Client: What is the target, and where does the binder sit?

Consultant: It is an ABC transporter ATPase from Bacteroidota, possibly just one domain. The binder, an antibody Fv, sits against helices and loops that mix hydrophobic patches with arginines and lysines. Every structure and outcome here is computed, and no experiment supports them.

Client: The target sequence is: MFPTLTGNGRIWIYVANRPLTETESLTIQERLSVFCENWAAHGNQLTAEFVIFHNQLLVLGVDEEVEAASGCSIDQTSAIFRQIDKEMNLDLFNRMNLAFLDEDKVRLVQLPEITQAFRVGIIHPQSTFLDNTIGVLSDLRIRWQVPFEKSWAFKRVKSLESS

The starting design is: VH: EVQLQESGAELMKPGASVKISCKATGYTLTDDDIEWIKQRPGHSLEWIGEIYPDIGFGYYNEKVKGKVTFTADASSNTAYMQLSSLTSEDSAVYYCARDDDDSDYWGQGTTLTVSS VL: DIELTQSPATLSVTPGDSVSLSCRASQSVDNFLHWYQQKSHESPRLLIKYAKKSVSGIPSRFSGSGSGTDFTLSINSVETEDFGVYFCQQDFGLPYTFGGGTKLDIK

Computed backbone of the complex, before any changes:
């Protein structure tokens, strides 16, 4: 993911509450393409890319080796994603929506329900967790997809059969 | 010994805001979640939501969305619940609680009275 | 919301009696059903976790049974210290909810 960006790049991950429709996906691709083409800080073009992962996660990356993103340019990322969120009702800013891969489909579990989901078998220790707390490209390349049992989220599962 | 100590009783006017504290002793606040529960006189218990102090996230019952904000301060080992735009319906005892695998721990309760 | 209905609302007993308190969920909560005791002017106290699991420091006269939608708290040989209100609580589905309570009174 992002093969043309350097490892110190900054990453934003947004999880949609549902899969995108074909029209929504095309609209988002168009808007993010225009955003990345015009995104600049201190008068200099930023090197940015985006990915729509499994039609449900929006991932934006920027290379900061030549030009670092500014406070104004970072505010622009929030603005475009909030506009998309408002128009399509995707709940993109809810950090409690945790994403798991189940045979190429995204399964969402809200963090407060993690124990229940684990108990009833919706997720299990080997489930692929998509870590939405990653903010740096080097981290994305090594721990984007991890077994649930190795993730920070696994620590939130309450023991149901304590010794 | 694990203990949750809440702030003292509050008498407030409608429209004001109040912040209730829940100080943890005997464990590190960021090791576990804190739940908040409301009980109006003569009524059952109502779950308000919970905070995950180590990641700073709160989950709120939809019924209190926009009225309640959870925070936590690791340096003081204290969780907080702020209620805004108080009405008489907010008059209740408010508990903080920690769920443990083998037991639970509850604060002593904070009585809030909103009087016009 | 998952509704928990407790019955009876009030139960009057003599110390030494054995009693059963009912909690019925509007939909399955698996075994994510917990029982609490609350005495006048006190915080709730956990008695039974996950429908049937004993809690440390709780007298063995308290036991729980059931799964899915129908749950029972049993108290064998009620003691005078057991009088108060008993609540069931589920944390299977959001928002977490409590039952309306059963008041256990001395006869």
């Amino acid at each position: 993911m992002f093969p043309t960006l350097t490892g110190n790049g900054r990453i934003w991950i947004y999880v949609a509450n549902r899969p995108l429709t074909e029209t929504e996906s095309l609209t988002i691709q168009e808007r993010l393409s225009v955003f990345c083409e015009n995104w600049a800080a201190h008068g200099n073009q930023l090197t940015a890319e985006f990915v729509i992962f499994h039609n449900q996660l929006l991932v934006l990356g920027v290379d900061e080796e030549v030009e670092a993103a500014s406070g104004c340019s970072i505010d622009q990322t929030s603005a475009i994603f909030r506009q998309i969120d408002k128009e399509m009702n995707l709940d993109l800013f809810n950090r409690m929506n945790l994403a798991f891969l189940d045979e190429d489909k995204v399964r969402l579990v809200q963090l407060p329900e993690i124990t229940q989901a684990f108990r009833v078998g919706i997720i299990h220790p080997q489930s692929t967790f998509l870590d939405n707390t990653i903010g740096v490209l080097s981290d994305l390349r090594i721990r984007w997809q991890v077994p649930f049992e190795k993730s920070w989220a696994f620590k939130r599962v309450k023991s149901l059969e304590s010794s | 010994e694990v203990q949750l100590q809440e702030s003292g009783a509050e008498l407030m006017k409608p429209g004001a805001s109040v912040k209730i504290s829940c100080k943890a002793t005997g464990y590190t606040l960021t090791d576990d979640d804190i739940e908040w529960i409301k009980q109006r006189p003569g009524h059952s218990l109502e779950w308000i939501g919970e905070i995950y102090p180590d990641i700073g996230f709160g989950y709120y019952n939809e019924k209190v969305k926009g009225k309640v904000t959870f925070t936590a301060d690791a340096s003081s080992n204290t969780a907080y619940m702020q209620l805004s735009s108080l009405t008489s319906e907010d008059s209740a005892v408010y508990y903080c609680a920690r769920d443990d695998d083998d037991s639970d721990y509850w604060g002593q309760g904070t009585t809030l009275t909103v009087s016009s | 919301d998952i509704e928990l209905t407790q019955s009876p609302a009030t139960l009057s007993v003599t110390p030494g009696d054995s009693v059963s308190l009912s909690c019925r969920a509007s939909q399955s909560v698996d075994n994510f059903l917990h029982w609490y005791q609350q005495k006048s002017h006190e915080s709730p106290r956990l008695l039974i976790k996950y429908a049937k699991k004993s809690v440390s420091g709780i007298p063995s006269r308290f036991s729980g049974s059931g799964s899915g939608t129908d749950f029972t708290l049993s108290i064998n040989s009620v003691e005078t210290e057991d009088f108060g209100v008993y609540f069931c609580q589920q944390d299977f589905g959001l928002p977490y909810t409590f039952g309306g309570g059963t008041k256990l009174d001395i006869k």

How do we refer to their residues?

Consultant: H: and L: mark the binder's heavy and light chains, and target residues have no prefix. Numbering is sequential along each chain rather than by an antibody scheme. Each step builds on the best design so far.

Client: The first step pairs H:Y59R in CDR-H2 with L:F92P in CDR-L3. What happens?

Consultant: It underperforms in silico. H:Tyr59 originally rests against Pro112, and L:Phe92 grazes Gln116 and Val120. The variant cannot be placed reliably, so its contacts are unknown and neither substitution can be blamed alone.

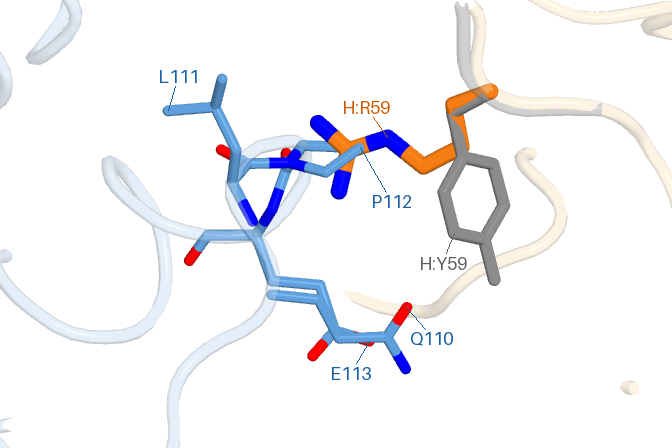
H:Y59R is overlaid on the earlier pose, with the old side chain gray, the new one orange, and target residues including Leu111 and Pro112 blue. Throughout, dashed lines are the polar contacts of just the one model drawn; some don't hold up in repeat predictions, and the text doesn't count them.

Client: What about L:F92N alone?

Consultant: Predicted affinity decreases, and no dependable binding mode emerges. Although the ring only brushes Gln116 and Val120, it may provide hydrophobic cover or loop support that a small, polar asparagine cannot.

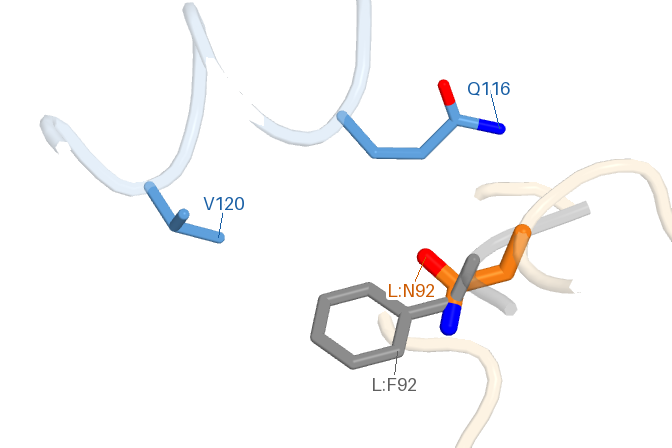
L:F92N is shown with Gln116 and Val120.

Client: And L:D30Q in CDR-L1 with L:K53Q in CDR-L2?

Consultant: The pair underperforms in silico. L:Asp30 hardly reaches Val120 and L:Lys53 has no consistent partner, so their contacts do not explain why the variant's placement becomes uncertain.

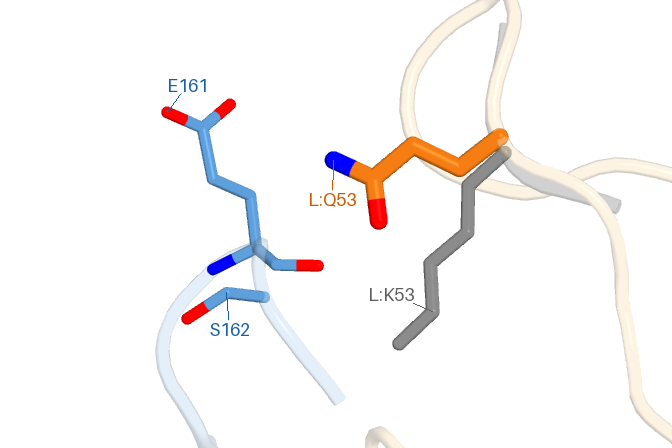
L:K53Q is shown with Glu161 and Ser162.

Client: How does H:D33V in CDR-H1 fare with L:D91Y in CDR-L3?

Consultant: Predicted affinity decreases, with no trustworthy pose. H:Asp33 starts with a salt bridge to Lys158, which valine cannot make. L:Asp91 hydrogen-bonds to Gln116 through its backbone, which a bulky tyrosine might displace.

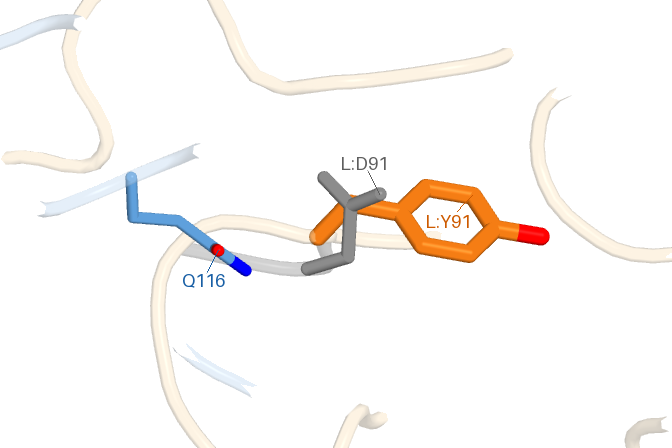
L:D91Y is overlaid on the earlier pose, with Gln116.

Client: What comes of H:Y59F with L:Y96D in CDR-L3?

Consultant: This underperforms in silico and leaves the complex unresolved. Both tyrosines originally meet Pro112, H:Tyr59 by packing and L:Tyr96 by a hydrogen bond to its backbone. The short, charged aspartate is the more drastic change, though the effects are not separated.

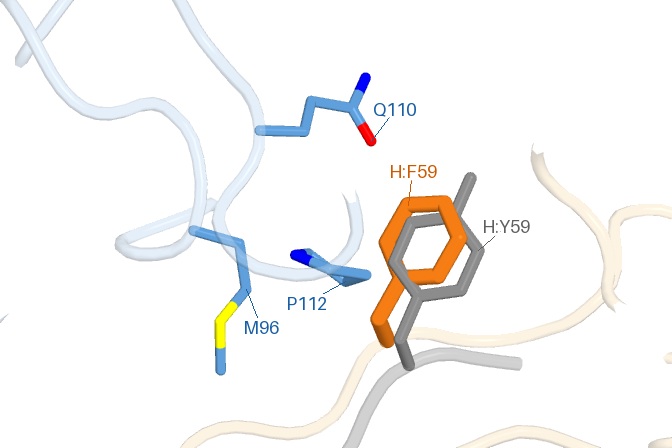
H:Y59F is shown with Met96, Gln110 and Pro112.

Client: And the CDR-H2 neighbors H:G58T and H:Y59D?

Consultant: Predicted affinity decreases, and the docking is unreliable. H:Gly58 skims Met96 and may allow a loop shape that threonine resists, while aspartate offers Pro112 no ring to lean on.

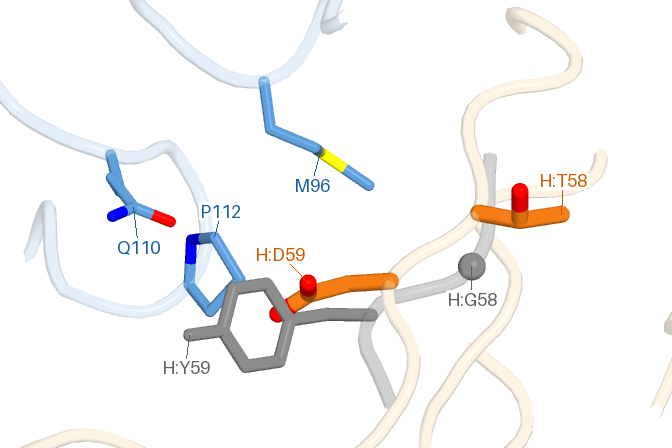
H:G58T and H:Y59D are shown with Met96, Gln110 and Pro112.

Client: What do L:N31D and L:F32S do in CDR-L1?

Consultant: They underperform in silico, giving no settled pose. L:Asn31 starts out hydrogen-bonded to Arg119, and L:Phe32 lies across Thr115, Gln116 and Arg119. Serine is probably too small to cover that surface.

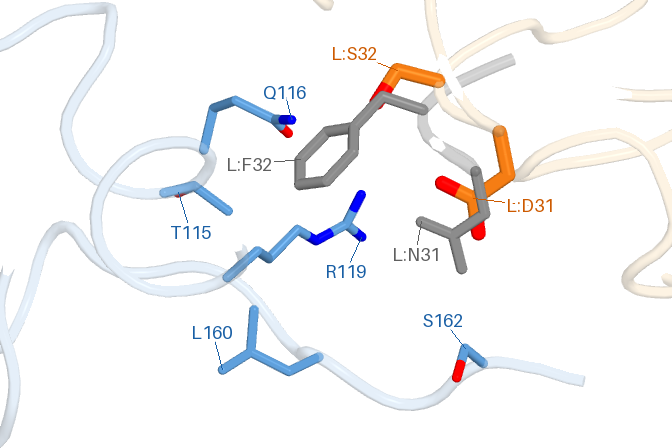
L:N31D and L:F32S are shown with Thr115, Gln116 and Arg119.

Client: How about H:Y59K with L:Y50H in CDR-L2?

Consultant: Predicted affinity decreases. H:Tyr59 covers Pro112 and L:Tyr50 covers Leu160, nonpolar partners that may suit the replacements less well. The new arrangement is too uncertain to check that.

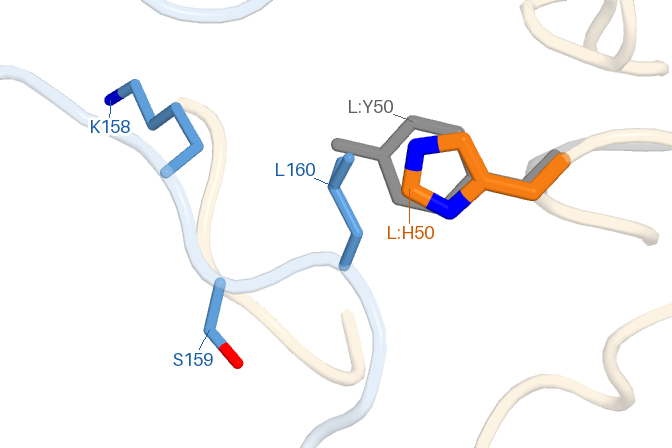
L:Y50H is overlaid on the earlier pose, with Lys158, Ser159 and Leu160.

Client: And H:F57L with H:Y59S, both in CDR-H2?

Consultant: Predicted affinity is about unchanged. H:Leu57 keeps the packing against Arg95 and Met96, while H:Ser59 only grazes Met96 and Pro112. H:Asp33 switches its salt bridge from Lys158 to Arg156, and L:Asp91 picks up Lys158, perhaps offsetting lost packing. The starting design remains the best design so far.

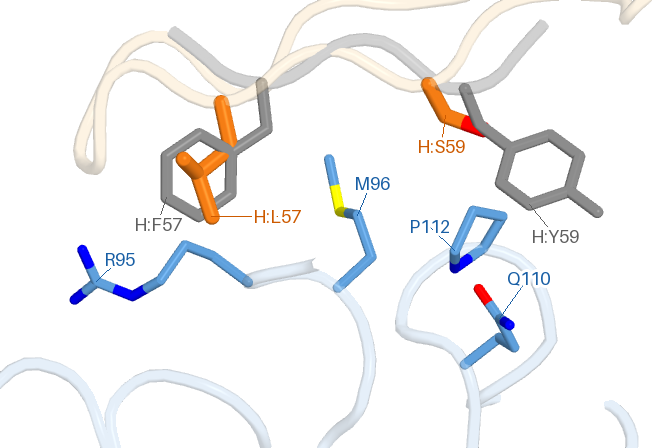
H:F57L and H:Y59S are shown with Arg95, Met96 and Pro112.

Client: What follows from H:D32N in CDR-H1 with L:Y96L?

Consultant: The variant underperforms in silico and has no credible placement. H:Asp32 has only marginal contact with Lys158 to lose, whereas leucine cannot reproduce L:Tyr96's hydrogen bond to the Pro112 backbone, a plausible cost.

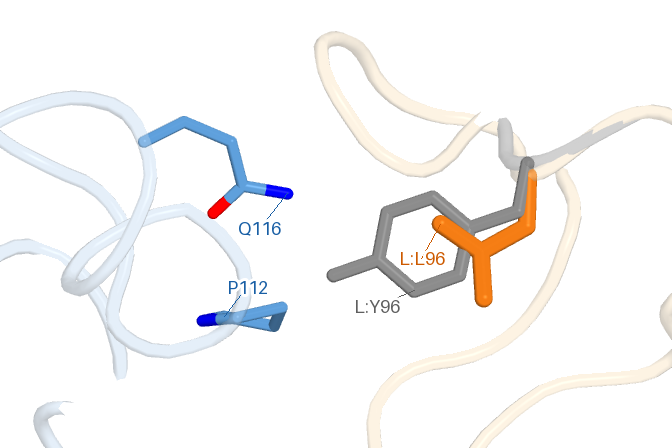
L:Y96L is overlaid on the earlier pose, with Pro112 and Gln116.

Client: What about L:N31K alone?

Consultant: Predicted affinity increases, making this the best design so far. Where asparagine hydrogen-bonds to Arg119, lysine lies against Glu161, forms a salt bridge with it and hydrogen-bonds to the Ser162 backbone. Its length and positive charge seem to suit the acidic residue in the target's tail. The pose also shifts: H:Asp33 gains a salt bridge with Arg156 and H:Glu35 with Lys158, while H:Tyr52 loses packing against Met96 and Pro112, and H:Ile55 against Trp152.

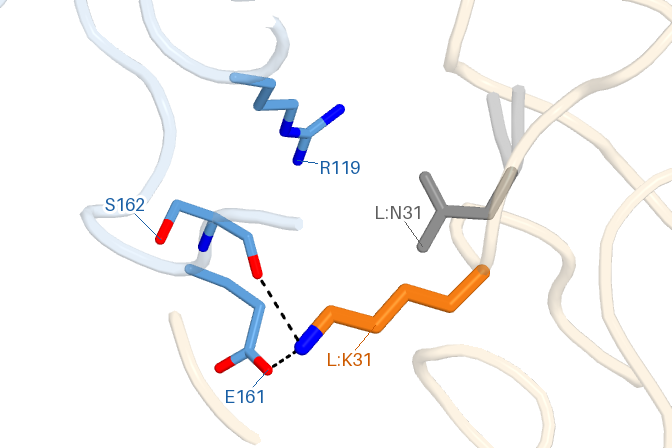
L:N31K is shown with Arg119, Glu161 and Ser162.

Client: How does H:D32Y do with L:G93N in CDR-L3?

Consultant: It comes out roughly level in silico and is not kept. L:Asn93 turns glycine's faint contact with Gln116 into a hydrogen bond, and neither residue at H:32 steadily engages the target. An extra hydrogen bond need not improve a design.

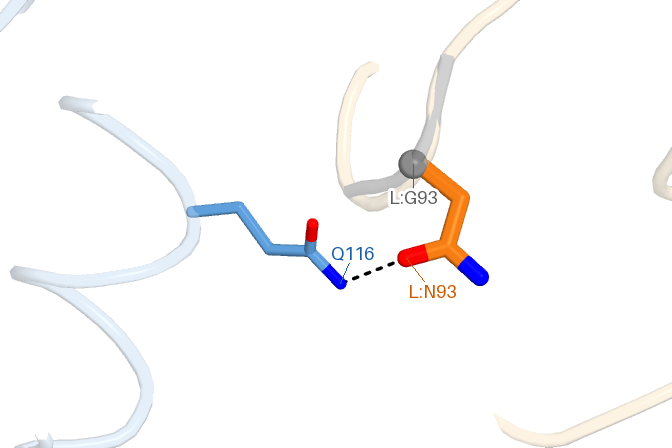
L:G93N is shown with Gln116.

Client: And L:F92Y by itself?

Consultant: It underperforms in silico. Its backbone still hydrogen-bonds to Gln116, but packing against Val120 disappears, and L:Phe32 loses Glu161 and Ser162. As with asparagine, a polar group seems ill suited beside this valine.

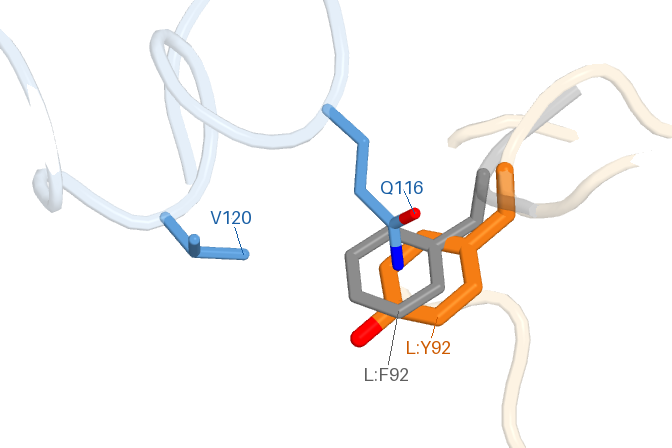
L:F92Y is shown with Gln116 and Val120.

Client: What happens with L:Y50L and L:Y96F?

Consultant: Predicted affinity decreases. L:Leu50 still touches Glu161 but lacks tyrosine's hydrogen bond to Ser159, and L:Phe96 scarcely reaches Lys158, against which L:Tyr96 now rests. The pose moves, and L:Lys31 loses its bond to Ser162. Either hydroxyl could matter.

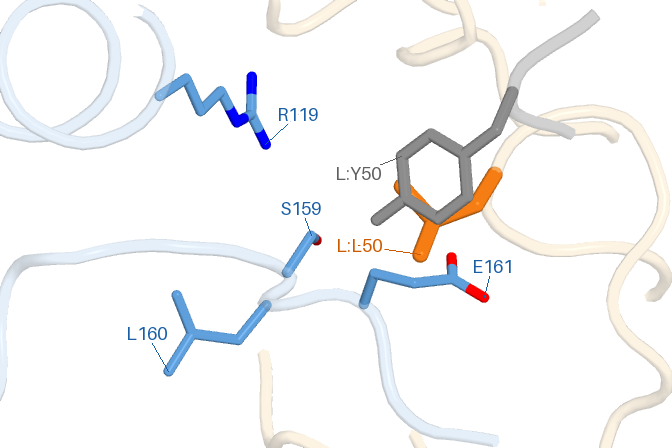
L:Y50L is shown with Ser159, Leu160 and Glu161.

Client: And L:D30Q with L:Y50R?

Consultant: This combination underperforms in silico. L:Arg50 gains a salt bridge with Glu161 but gives up the Ser159 hydrogen bond. L:Gln30 loses aspartate's hydrogen bond to Ser163 and merely brushes Arg119 and Val120. L:Lys31 also stops packing against Glu161, so the losses apparently outweigh the new charge pair.

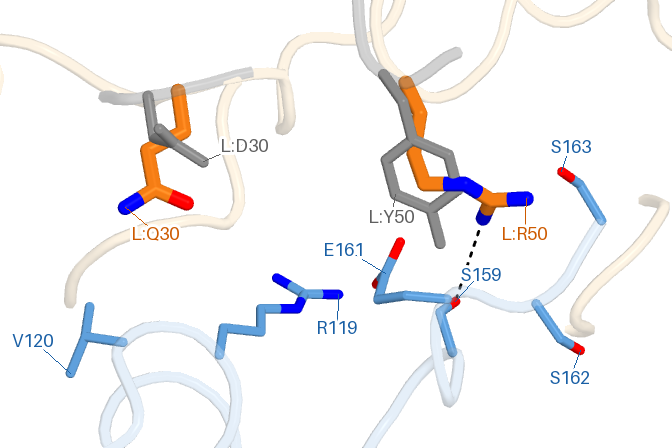
L:D30Q and L:Y50R are shown with Arg119, Ser159, Glu161 and Ser163.

Client: How about L:F32Y with L:L94K in CDR-L3?

Consultant: It outperforms the best design so far in silico, and both substitutions carry forward. L:Leu94 rests on Pro112 and Glu113, while lysine keeps the Pro112 packing and hydrogen-bonds to its backbone. L:Tyr32 retains Arg119 but drops Glu161 and Ser162, and L:Phe92 gains packing against Gln116. Lysine's nonpolar stem and polar tip may fit this spot, but its share of the gain is not isolated.

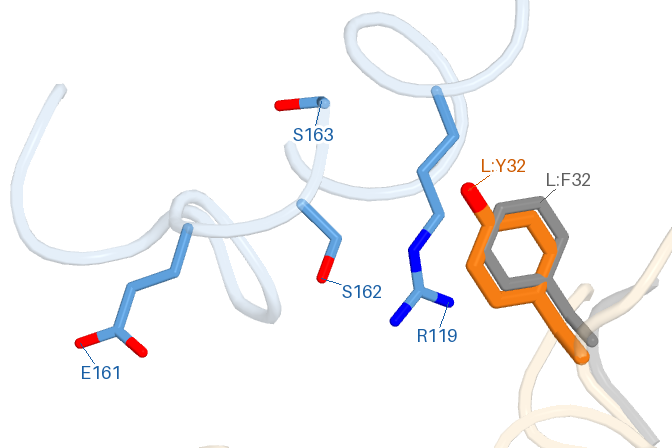
L:F32Y is shown with Arg119, Glu161 and Ser162.

Client: What does H:D32Y do alongside H:I55L in CDR-H2?

Consultant: Predicted affinity increases, and both are kept. H:Ile55 only skims Met96 and Leu111, whereas leucine settles against Trp152 and Arg156. H:Asp32 by now has a salt bridge with Lys158, and tyrosine replaces it with no steady contact. Nearby, H:Phe57 gains packing against Arg95 and H:Tyr59 against Met96. Leucine's different branching may improve the fit, though H:Tyr32 could contribute indirectly.

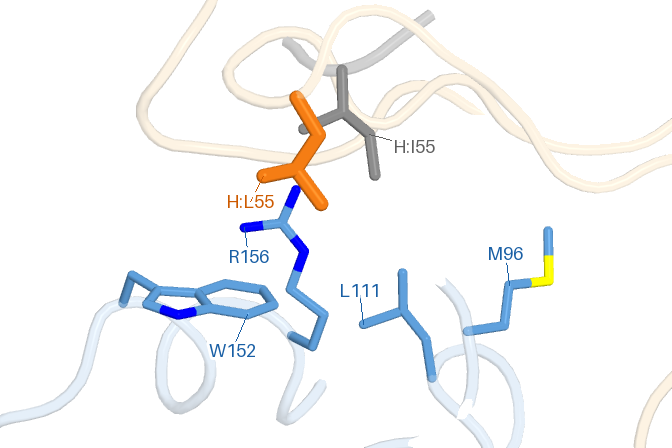
H:I55L is shown with Met96, Leu111, Trp152 and Arg156.

Client: Which design is best overall?

Consultant: The one carrying H:D32Y, H:I55L, L:N31K, L:F32Y and L:L94K. It far outperforms the start in silico, and its interface is predicted with confidence.

Its sequence is: VH: EVQLQESGAELMKPGASVKISCKATGYTLTDYDIEWIKQRPGHSLEWIGEIYPDLGFGYYNEKVKGKVTFTADASSNTAYMQLSSLTSEDSAVYYCARDDDDSDYWGQGTTLTVSS VL: DIELTQSPATLSVTPGDSVSLSCRASQSVDKYLHWYQQKSHESPRLLIKYAKKSVSGIPSRFSGSGSGTDFTLSINSVETEDFGVYFCQQDFGKPYTFGGGTKLDIK

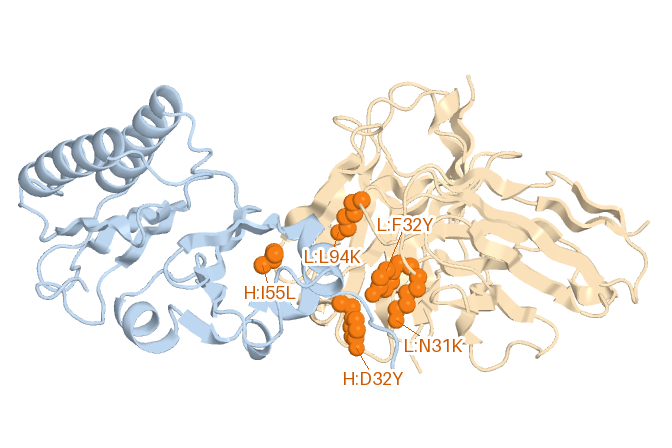
The whole final complex shows the target in pale blue, the binder in pale orange, and side chains that differ from the start as orange spheres.

Client: So what does this target want from a binder?

Consultant: The predictions favor acidic side chains facing its basic patch: H:Asp33 at Arg156, H:Glu35 at Lys158, and H:Asp54 at Lys155 and Arg156. Glu161 calls for the opposite charge, supplied by L:Lys31, the only substitution shown to help on its own.

They also favor hydrophobic or aromatic side chains at H:52, H:55 and H:57, covering Met96, Leu111 and Trp152. On the light chain, they favor a ring at L:32 against Arg119, phenylalanine at L:92 against Val120, and possibly lysine at L:94 for Pro112.

They argue against polar replacements at L:92 and against removing the tyrosines at L:50 and L:96, although those tyrosines change only in paired substitutions. An added salt bridge or hydrogen bond does not guarantee higher predicted affinity, especially when existing packing is lost along the way.